The binder covered a largely nonpolar surface of Rex, the redox-sensing transcriptional repressor of Brochothrix thermosphacta. Leucines and a phenylalanine on the target's helices formed the middle of this patch, with loops and acidic side chains around it.

Target sequence: MFNKYPDIPKASAKRMGLYYQYVKTLENNQIDRVSSKEISKDLRIEAATVRRDLSYFGALGKKGYGYSVESLMTFFEDLFSDTHSRLMAVVGMDLLGKSLLHYPSFSAANMSVSCAFDFTDNEVGTIENGVPIYSISDFKKIIEEKQIETLLIACSGDEATQLMGKIPGTSITTILNFSAVAIHAPKTVLVRTIDFAEELQILFSLNSRVQTLASQLEKTE

Starting binder, a 64-residue minibinder: MSPEEAERLYRISRRRLERALDNYIRVSDNLGRVSEEEYEAALDENGEAFLVYAAALNEYRRSQ

Predicted complex (target, then binder):
Amino acid sequence: MFNKYPDIPKASAKRMGLYYQYVKTLENNQIDRVSSKEISKDLRIEAATVRRDLSYFGALGKKGYGYSVESLMTFFEDLFSDTHSRLMAVVGMDLLGKSLLHYPSFSAANMSVSCAFDFTDNEVGTIENGVPIYSISDFKKIIEEKQIETLLIACSGDEATQLMGKIPGTSITTILNFSAVAIHAPKTVLVRTIDFAEELQILFSLNSRVQTLASQLEKTE
Amino acid sequence: MSPEEAERLYRISRRRLERALDNYIRVSDNLGRVSEEEYEAALDENGEAFLVYAAALNEYRRSQ
Repeated sequence: MFNKYPDIPKASAKRMGLYYQYVKTLENNQIDRVSSKEISKDLRIEAATVRRDLSYFGALGKKGYGYSVESLMTFFEDLFSDTHSRLMAVVGMDLLGKSLLHYPSFSAANMSVSCAFDFTDNEVGTIENGVPIYSISDFKKIIEEKQIETLLIACSGDEATQLMGKIPGTSITTILNFSAVAIHAPKTVLVRTIDFAEELQILFSLNSRVQTLASQLEKTE
Repeated sequence: MSPEEAERLYRISRRRLERALDNYIRVSDNLGRVSEEEYEAALDENGEAFLVYAAALNEYRRSQ
């Protein structure tokens, strides 16, 4: 998972991205130190879990003093420093998929979208933000040709299910799933589902506030 | 959430992301002609609109 730190448990490795983004926010707000208790509160991760996760990188924190934000940032930047560019493909060319092709932080994370696939063929043969769009019927050929390792799934559940039948025998090892349905990829493929619905459900538990915000976004000043 | 509420939020969030993406593309194509503040605002709004739309889309699909 992390080649420089092979002894990190998978569960700890999955949380490292979350810690990185959190600590980057602290750095941007010029906060110099943070405790495991503060990380625990803000990320809703048990404080003991936070301490254990961070301990795999040496004694970065000191009892009673917490962690230096600068030291954590140096560590995370080294941890996520990968000399191999991550080549990705987007599947699904409705608004969600098109928006992913314009997502600016991919290049900052040493990742690039090399191609995209369209089930409807409406966008096939066009180029969106420098990314060529292919028919899903060419999936295996293009994945092999471009050596794509990661899929960003932004299509419907039915389309995602059909896609899973095309994965065996390809170079795909990781999937980021933006669809609303569970997908059943081969066991050699790591799947992460991005759950935007969790954020929306929190807003709906504050029902009147969500309705007010939606109305305010439609209004002119 | 009712199916009607999910559909409404889906439509609202879709329009918001369409506008945000169009504006972000315009600003990105005109970097020498727009202020840093306008660029940062377009970037921030595009990111926020994306997250809201993706969540609303998922909820809408579940309500079908």

All structures and binding verdicts here came from computation, not experiment.

The binder's first helix lay along target Leu95, Ser99 and His102, while its second covered Leu96, Leu100 and Phe196. Binder Arg14 and Arg62 formed salt bridges with target Asp94 and Asp195, respectively. Each round mutated the baseline, meaning the best design so far, and was judged against it.

## Round 1: position 61

The mutation p.Arg61Lys weakened predicted binding. Arg61, late in the binder's second helix, had only grazed target Cys155, Ser156 and Ala180, and the lysine variant could not be placed reliably. Lysine kept the positive charge, and such faint contacts did not explain the loss. The baseline stood.

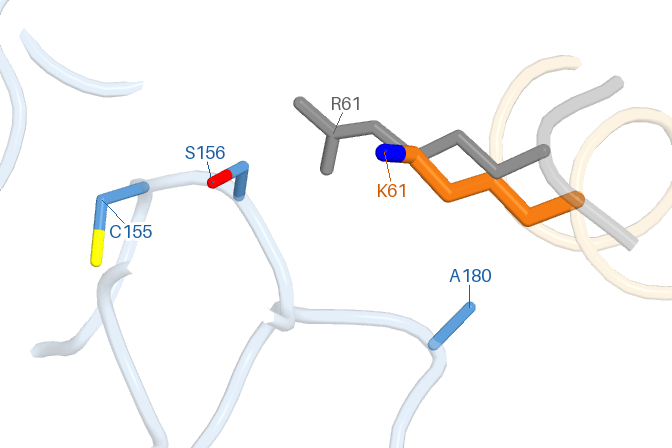
Binder p.Arg61Lys near target Cys155, Ser156 and Ala180, with the old side chain in gray, the new one in orange and target residues in blue. Each close-up shows one of several predicted models, with close polar atoms joined by dashes; the text follows the consensus of the predictions, so the two can differ.

## Round 2: position 17

With p.Leu17Phe, predicted binding was weaker. Leu17 had rested against target Leu95 from the first helix, whereas the variant found no convincing position on Rex. A rigid aromatic ring may have fitted this spot poorly despite being hydrophobic, and leucine stayed.

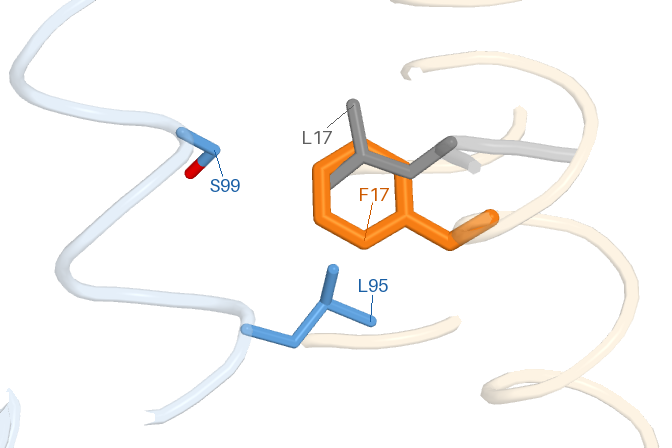
Binder p.Leu17Phe beside target Leu95 and Ser99.

## Round 3: position 58

Predicted binding was stronger after p.Asn58Gln. On the second helix, Asn58 had simply leaned on target Ala180. Gln58 hydrogen-bonded to the backbone of target Phe178, Ile194 and Phe196, and also lay against Phe196. The extra methylene probably brought its amide, both a donor and an acceptor, within reach of those backbone groups. Gln58 entered the baseline.

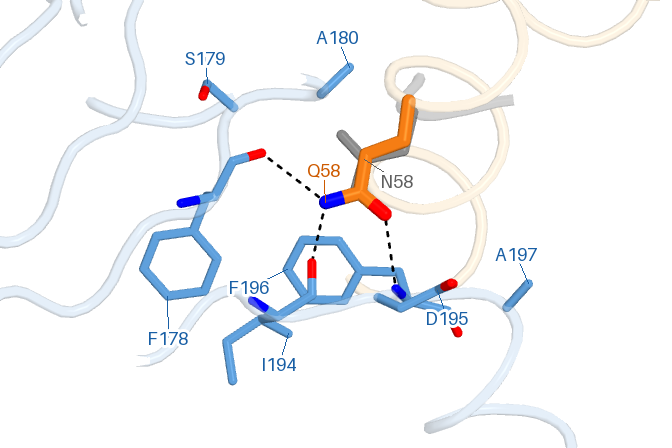
Binder p.Asn58Gln among target Phe178, Ala180, Ile194 and Phe196.

## Round 4: positions 10 and 17

The pair p.Tyr10Phe + p.Leu17Asn made predicted binding much weaker. In the first helix, Tyr10 had brushed target Asp94 and Leu17 had met Leu95; afterwards, the binder's placement was uncertain. Short, polar asparagine may have covered Leu95 poorly, but its effect could not be separated from the loss of the tyrosine hydroxyl. Both mutations were dropped.

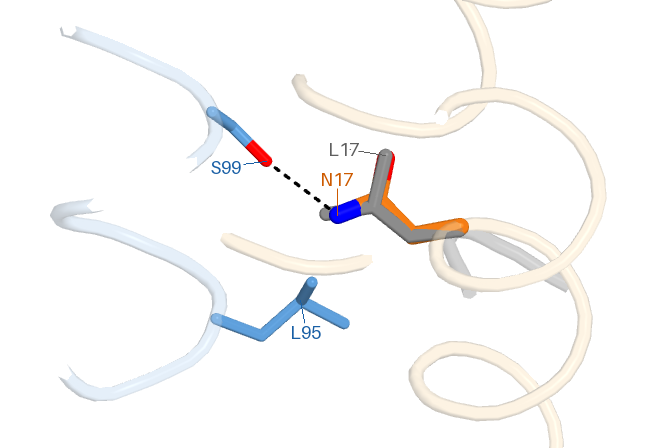
Binder p.Leu17Asn beside target Leu95 and Ser99.

## Round 5: position 58

Introducing p.Gln58His gave weaker predicted binding and no dependable model of the complex. Histidine can form hydrogen bonds, but its ring presumably could not reproduce the way glutamine's flexible arm met the target backbone at Phe178, Ile194 and Phe196. Gln58 remained.

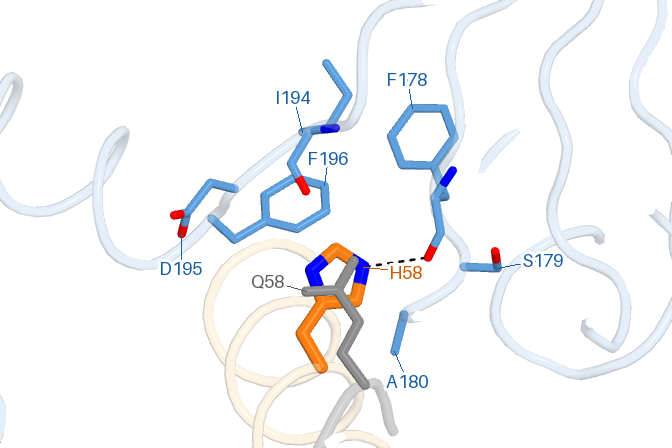
Binder p.Gln58His near target Phe178, Ile194 and Phe196.

## Round 6: position 50

After p.Phe50Tyr, predicted binding was far weaker. Phe50, on the second helix, had nestled among target Leu96, Ser99, Leu100 and Phe196. The variant had no trustworthy docking position. Its added hydroxyl may have crowded this mostly greasy pocket or been buried without a partner, a costly state for a polar group. Phenylalanine was retained.

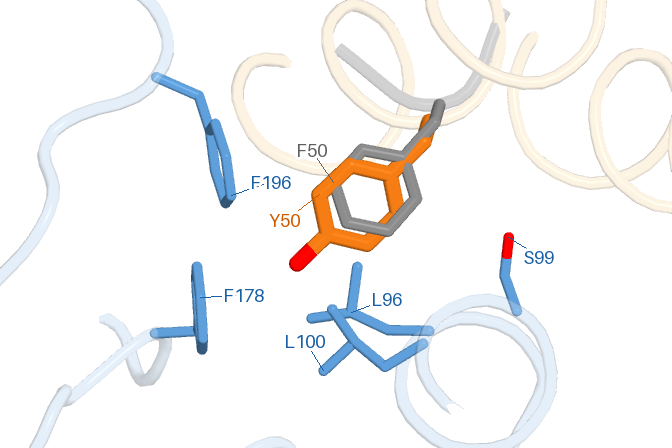
Binder p.Phe50Tyr, with the variant laid onto the earlier design's pose, among target Leu96, Ser99, Leu100 and Phe196.

## Round 7: position 17

The mutation p.Leu17Gln strengthened predicted binding. Gln17 preserved leucine's contact with target Leu95 and added a hydrogen bond to Ser99. Elsewhere, binder Tyr53 gained a hydrogen bond to the backbone of target Leu96. Glutamine seemed to supply both a nonpolar stem and a polar tip at the right distance, whereas phenylalanine lacked the tip and asparagine had less reach. It was carried forward.

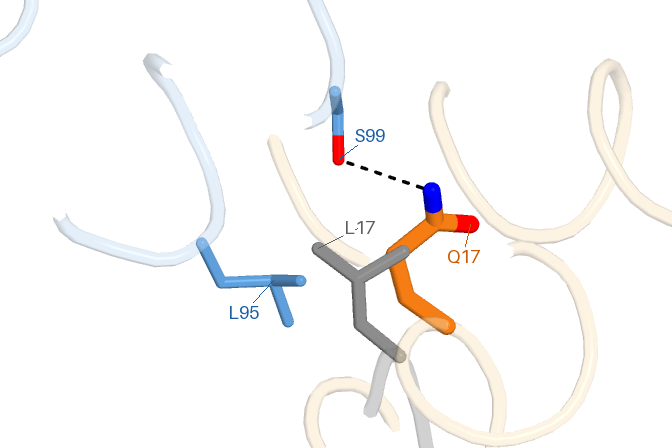
Binder p.Leu17Gln with target Leu95 and Ser99.

## Round 8: position 21

Predicted binding became much weaker with p.Leu21Ile. In the baseline, Leu21 on the first helix had touched target Lys98 and His102, but the variant's position could not be resolved. Isoleucine branches closer to the backbone than leucine, so shape probably mattered more than hydrophobicity. The baseline kept Leu21.

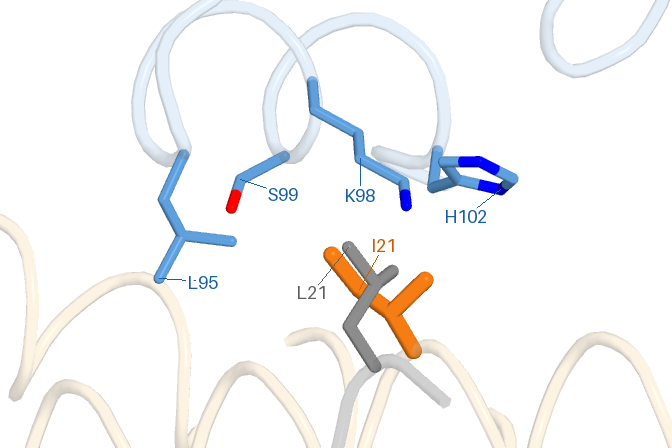
Binder p.Leu21Ile near target Lys98, Ser99 and His102.

## Round 9: position 54

For p.Ala54Gly, predicted binding was stronger. Ala54 had pressed against target Phe196, which Gly54 only skimmed, and binder Val52 picked up a contact with target Leu200. Glycine usually destabilizes a helix, but removing the methyl group may have let the second helix settle more comfortably against Rex. Gly54 was adopted.

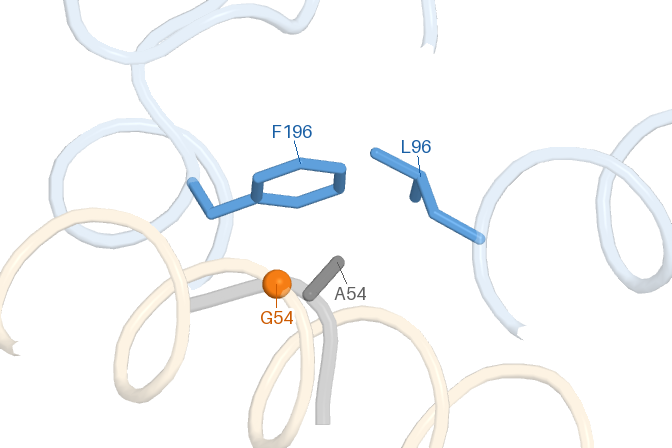
Binder p.Ala54Gly facing target Leu96 and Phe196.

## Round 10: position 36

Predicted binding was essentially unchanged by p.Glu36Tyr. Glu36, near the start of the second helix, had lacked a steady partner. Tyr36 reached target Leu18, Leu43 and Arg44, and binder Tyr39 also met Leu18. A broader footprint thus brought no clear gain, for reasons the contacts left open, and the baseline was not replaced.

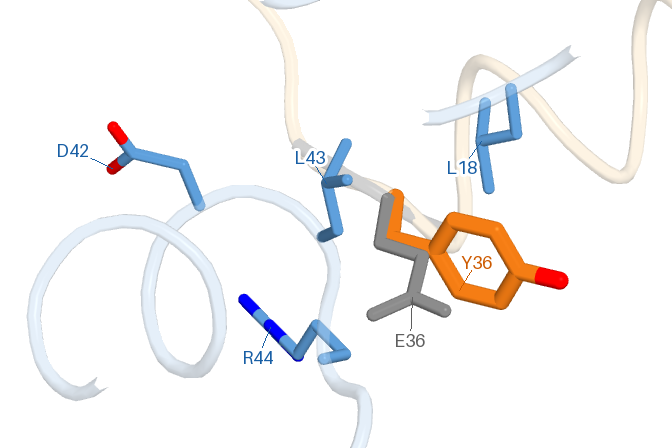
Binder p.Glu36Tyr, with the old binder laid onto the new pose, near target Leu18, Leu43 and Arg44.

## Round 11: position 50

The mutation p.Phe50Leu left predicted binding about level. Phe50 had by then spanned target Leu96, Ser99, Leu100, Tyr103 and Phe196. Leu50 kept only Ser99 and Tyr103, while binder Ala55 gained a contact with target Ala197. Set beside the tyrosine result, this suggested that the pocket accepted a smaller nonpolar group more readily than an added hydroxyl. Phe50 stayed in the baseline.

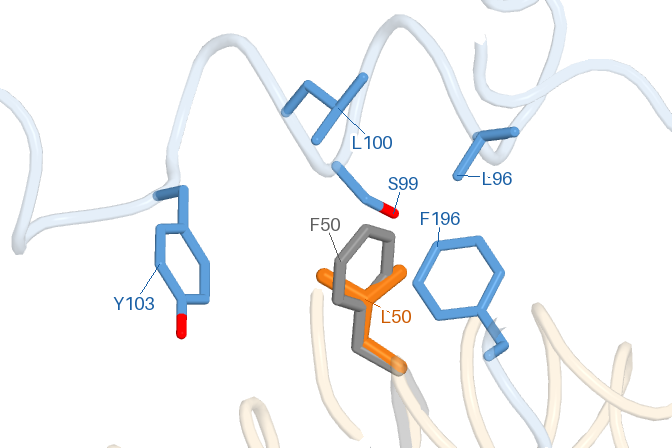
Binder p.Phe50Leu among target Leu96, Ser99, Leu100, Tyr103 and Phe196.

## Round 12: positions 28, 36 and 47

Together, p.Ser28Arg + p.Glu36Tyr + p.Gly47Asn produced stronger predicted binding. None of the original residues had held a consistent target contact. Arg28, on the first helix, now hydrogen-bonded to target His102. On the second, Asn47 lay against target Tyr103, and Tyr36 again met Leu18, Leu43 and Arg44. Binder Leu31 also reached target Tyr22, and binder Glu37 formed a salt bridge with Arg44.

Tyr36 alone had made little difference, so the gain probably depended on one or both of the other longer side chains, or on the combination. All three were kept.

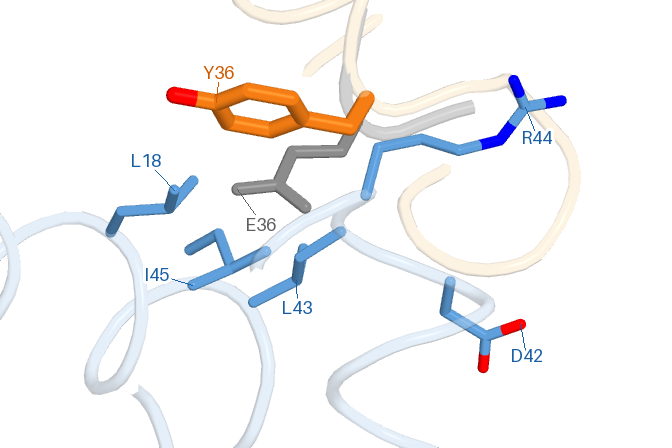
Binder p.Glu36Tyr, with the old binder laid onto the new pose, beside target Leu18, Asp42, Leu43 and Arg44.

## Round 13: positions 27 and 61

Stronger predicted binding followed p.Val27Ala + p.Arg61Ser. Position 27, in the first helix, had no lasting target contact before or after. Arg61 had by then hydrogen-bonded to the backbone of target Cys155 and rested on Ala180, whereas Ser61 merely grazed Ala180. Binder Tyr36 traded target Arg44 for Asp42, and binder Leu31 lost target Tyr22. These contacts did not account for the improvement, and neither mutation could be credited alone. Both joined the baseline.

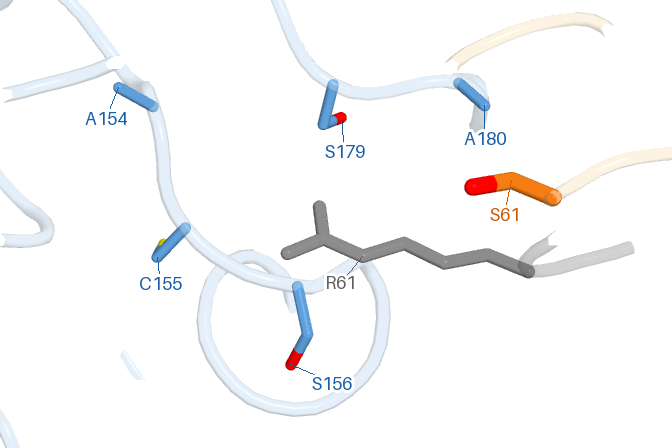
Binder p.Arg61Ser near target Cys155, Ser156 and Ala180.

## Round 14: positions 13, 18 and 57

With p.Ser13Lys + p.Glu18Gly + p.Leu57Arg, predicted binding was far weaker. On the first helix, position 13 stayed without a steady partner, and Gly18 gave up glutamate's contact with target Leu95. On the second, Arg57 exchanged leucine's packing against target Leu96 for a salt bridge with Asp94. The binder shifted, its Arg14 lost Asp94, and its Phe50 lost target Tyr103.

The new salt bridge therefore only replaced an old one. Uncovering the target's leucines may have been costly, though no single mutation could be blamed. The set was discarded.

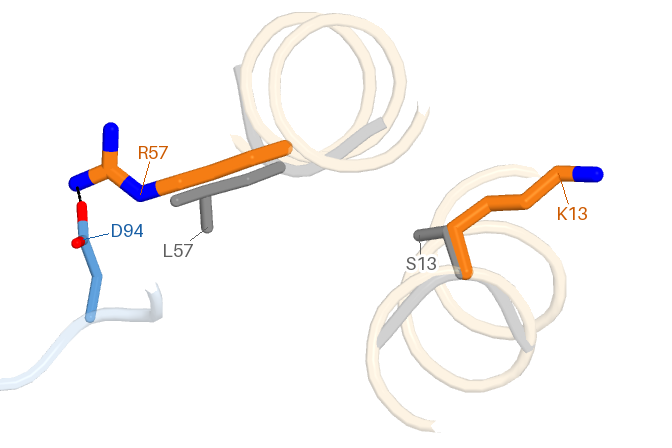
Binder p.Leu57Arg and p.Ser13Lys, with the old binder laid onto the new pose, near target Asp94.

## Round 15: positions 21, 55 and 58

The combination p.Leu21Ile + p.Ala55Ile + p.Gln58Phe yielded much weaker predicted binding, with no credible arrangement of the complex. Leu21 had contacted target Ser99 and His102, Ala55 had fitted against Phe196 and Ala197, and Gln58 had bonded to the target backbone. Phenylalanine's side chain could not make those hydrogen bonds, and Ile55 may have been too bulky. However, Ile21 had already been very damaging alone, so the others' contributions remained unknown. None was retained.

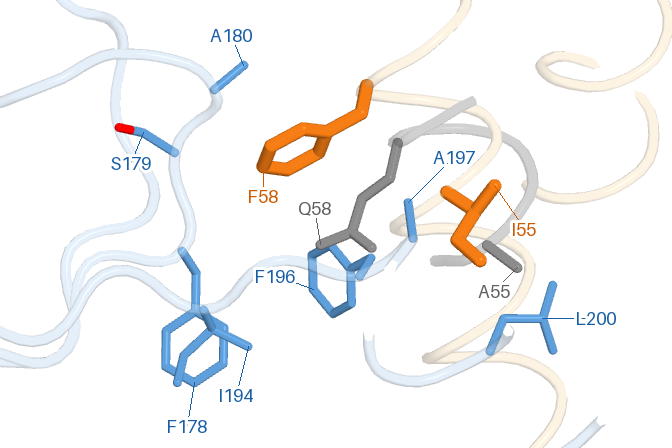
Binder p.Gln58Phe and p.Ala55Ile near target Phe178, Ile194, Phe196 and Ala197.

## What the predictions favor on Rex

The best design came from round 13. Its interface was modelled with confidence, and its predicted binding was far stronger than the starting binder's. It carried p.Leu17Gln + p.Val27Ala + p.Ser28Arg + p.Glu36Tyr + p.Gly47Asn + p.Ala54Gly + p.Asn58Gln + p.Arg61Ser.

Final sequence: MSPEEAERLYRISRRRQERALDNYIRARDNLGRVSYEEYEAALDENNEAFLVYGAALQEYSRSQ

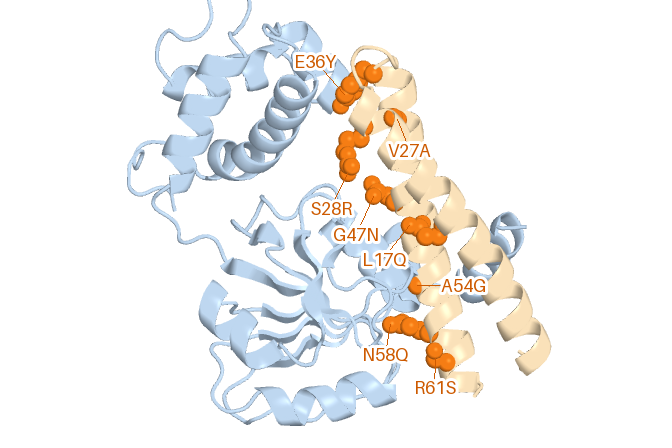
The whole final complex, with the target in pale blue, the binder in pale orange and side chains that differ from the start as orange spheres.

The predictions favored a closely fitted nonpolar core: phenylalanine or leucine at binder position 50, leucine at 21 against target Ser99 and His102, and glycine at 54 opposite target Phe196. Binder Tyr53 and Leu57 covered target Leu96, and binder Arg14 paired with Asp94, though these were never varied alone.

Beside that core, the models preferred glutamine at binder position 17, reaching past target Leu95 to Ser99, and at 58, bonding to the backbone of target Phe178, Ile194 and Phe196. Binder Ala27, Arg28, Tyr36, Asn47 and Ser61 earned their places only in combinations.

The predictions argued against binder Tyr50, Ile21, Phe17, His58 and Lys61, and against the combination that gave up packing on target Leu95 and Leu96. Even conservative swaps could be costly on this surface, where side-chain length and shape appeared to matter as much as chemical class.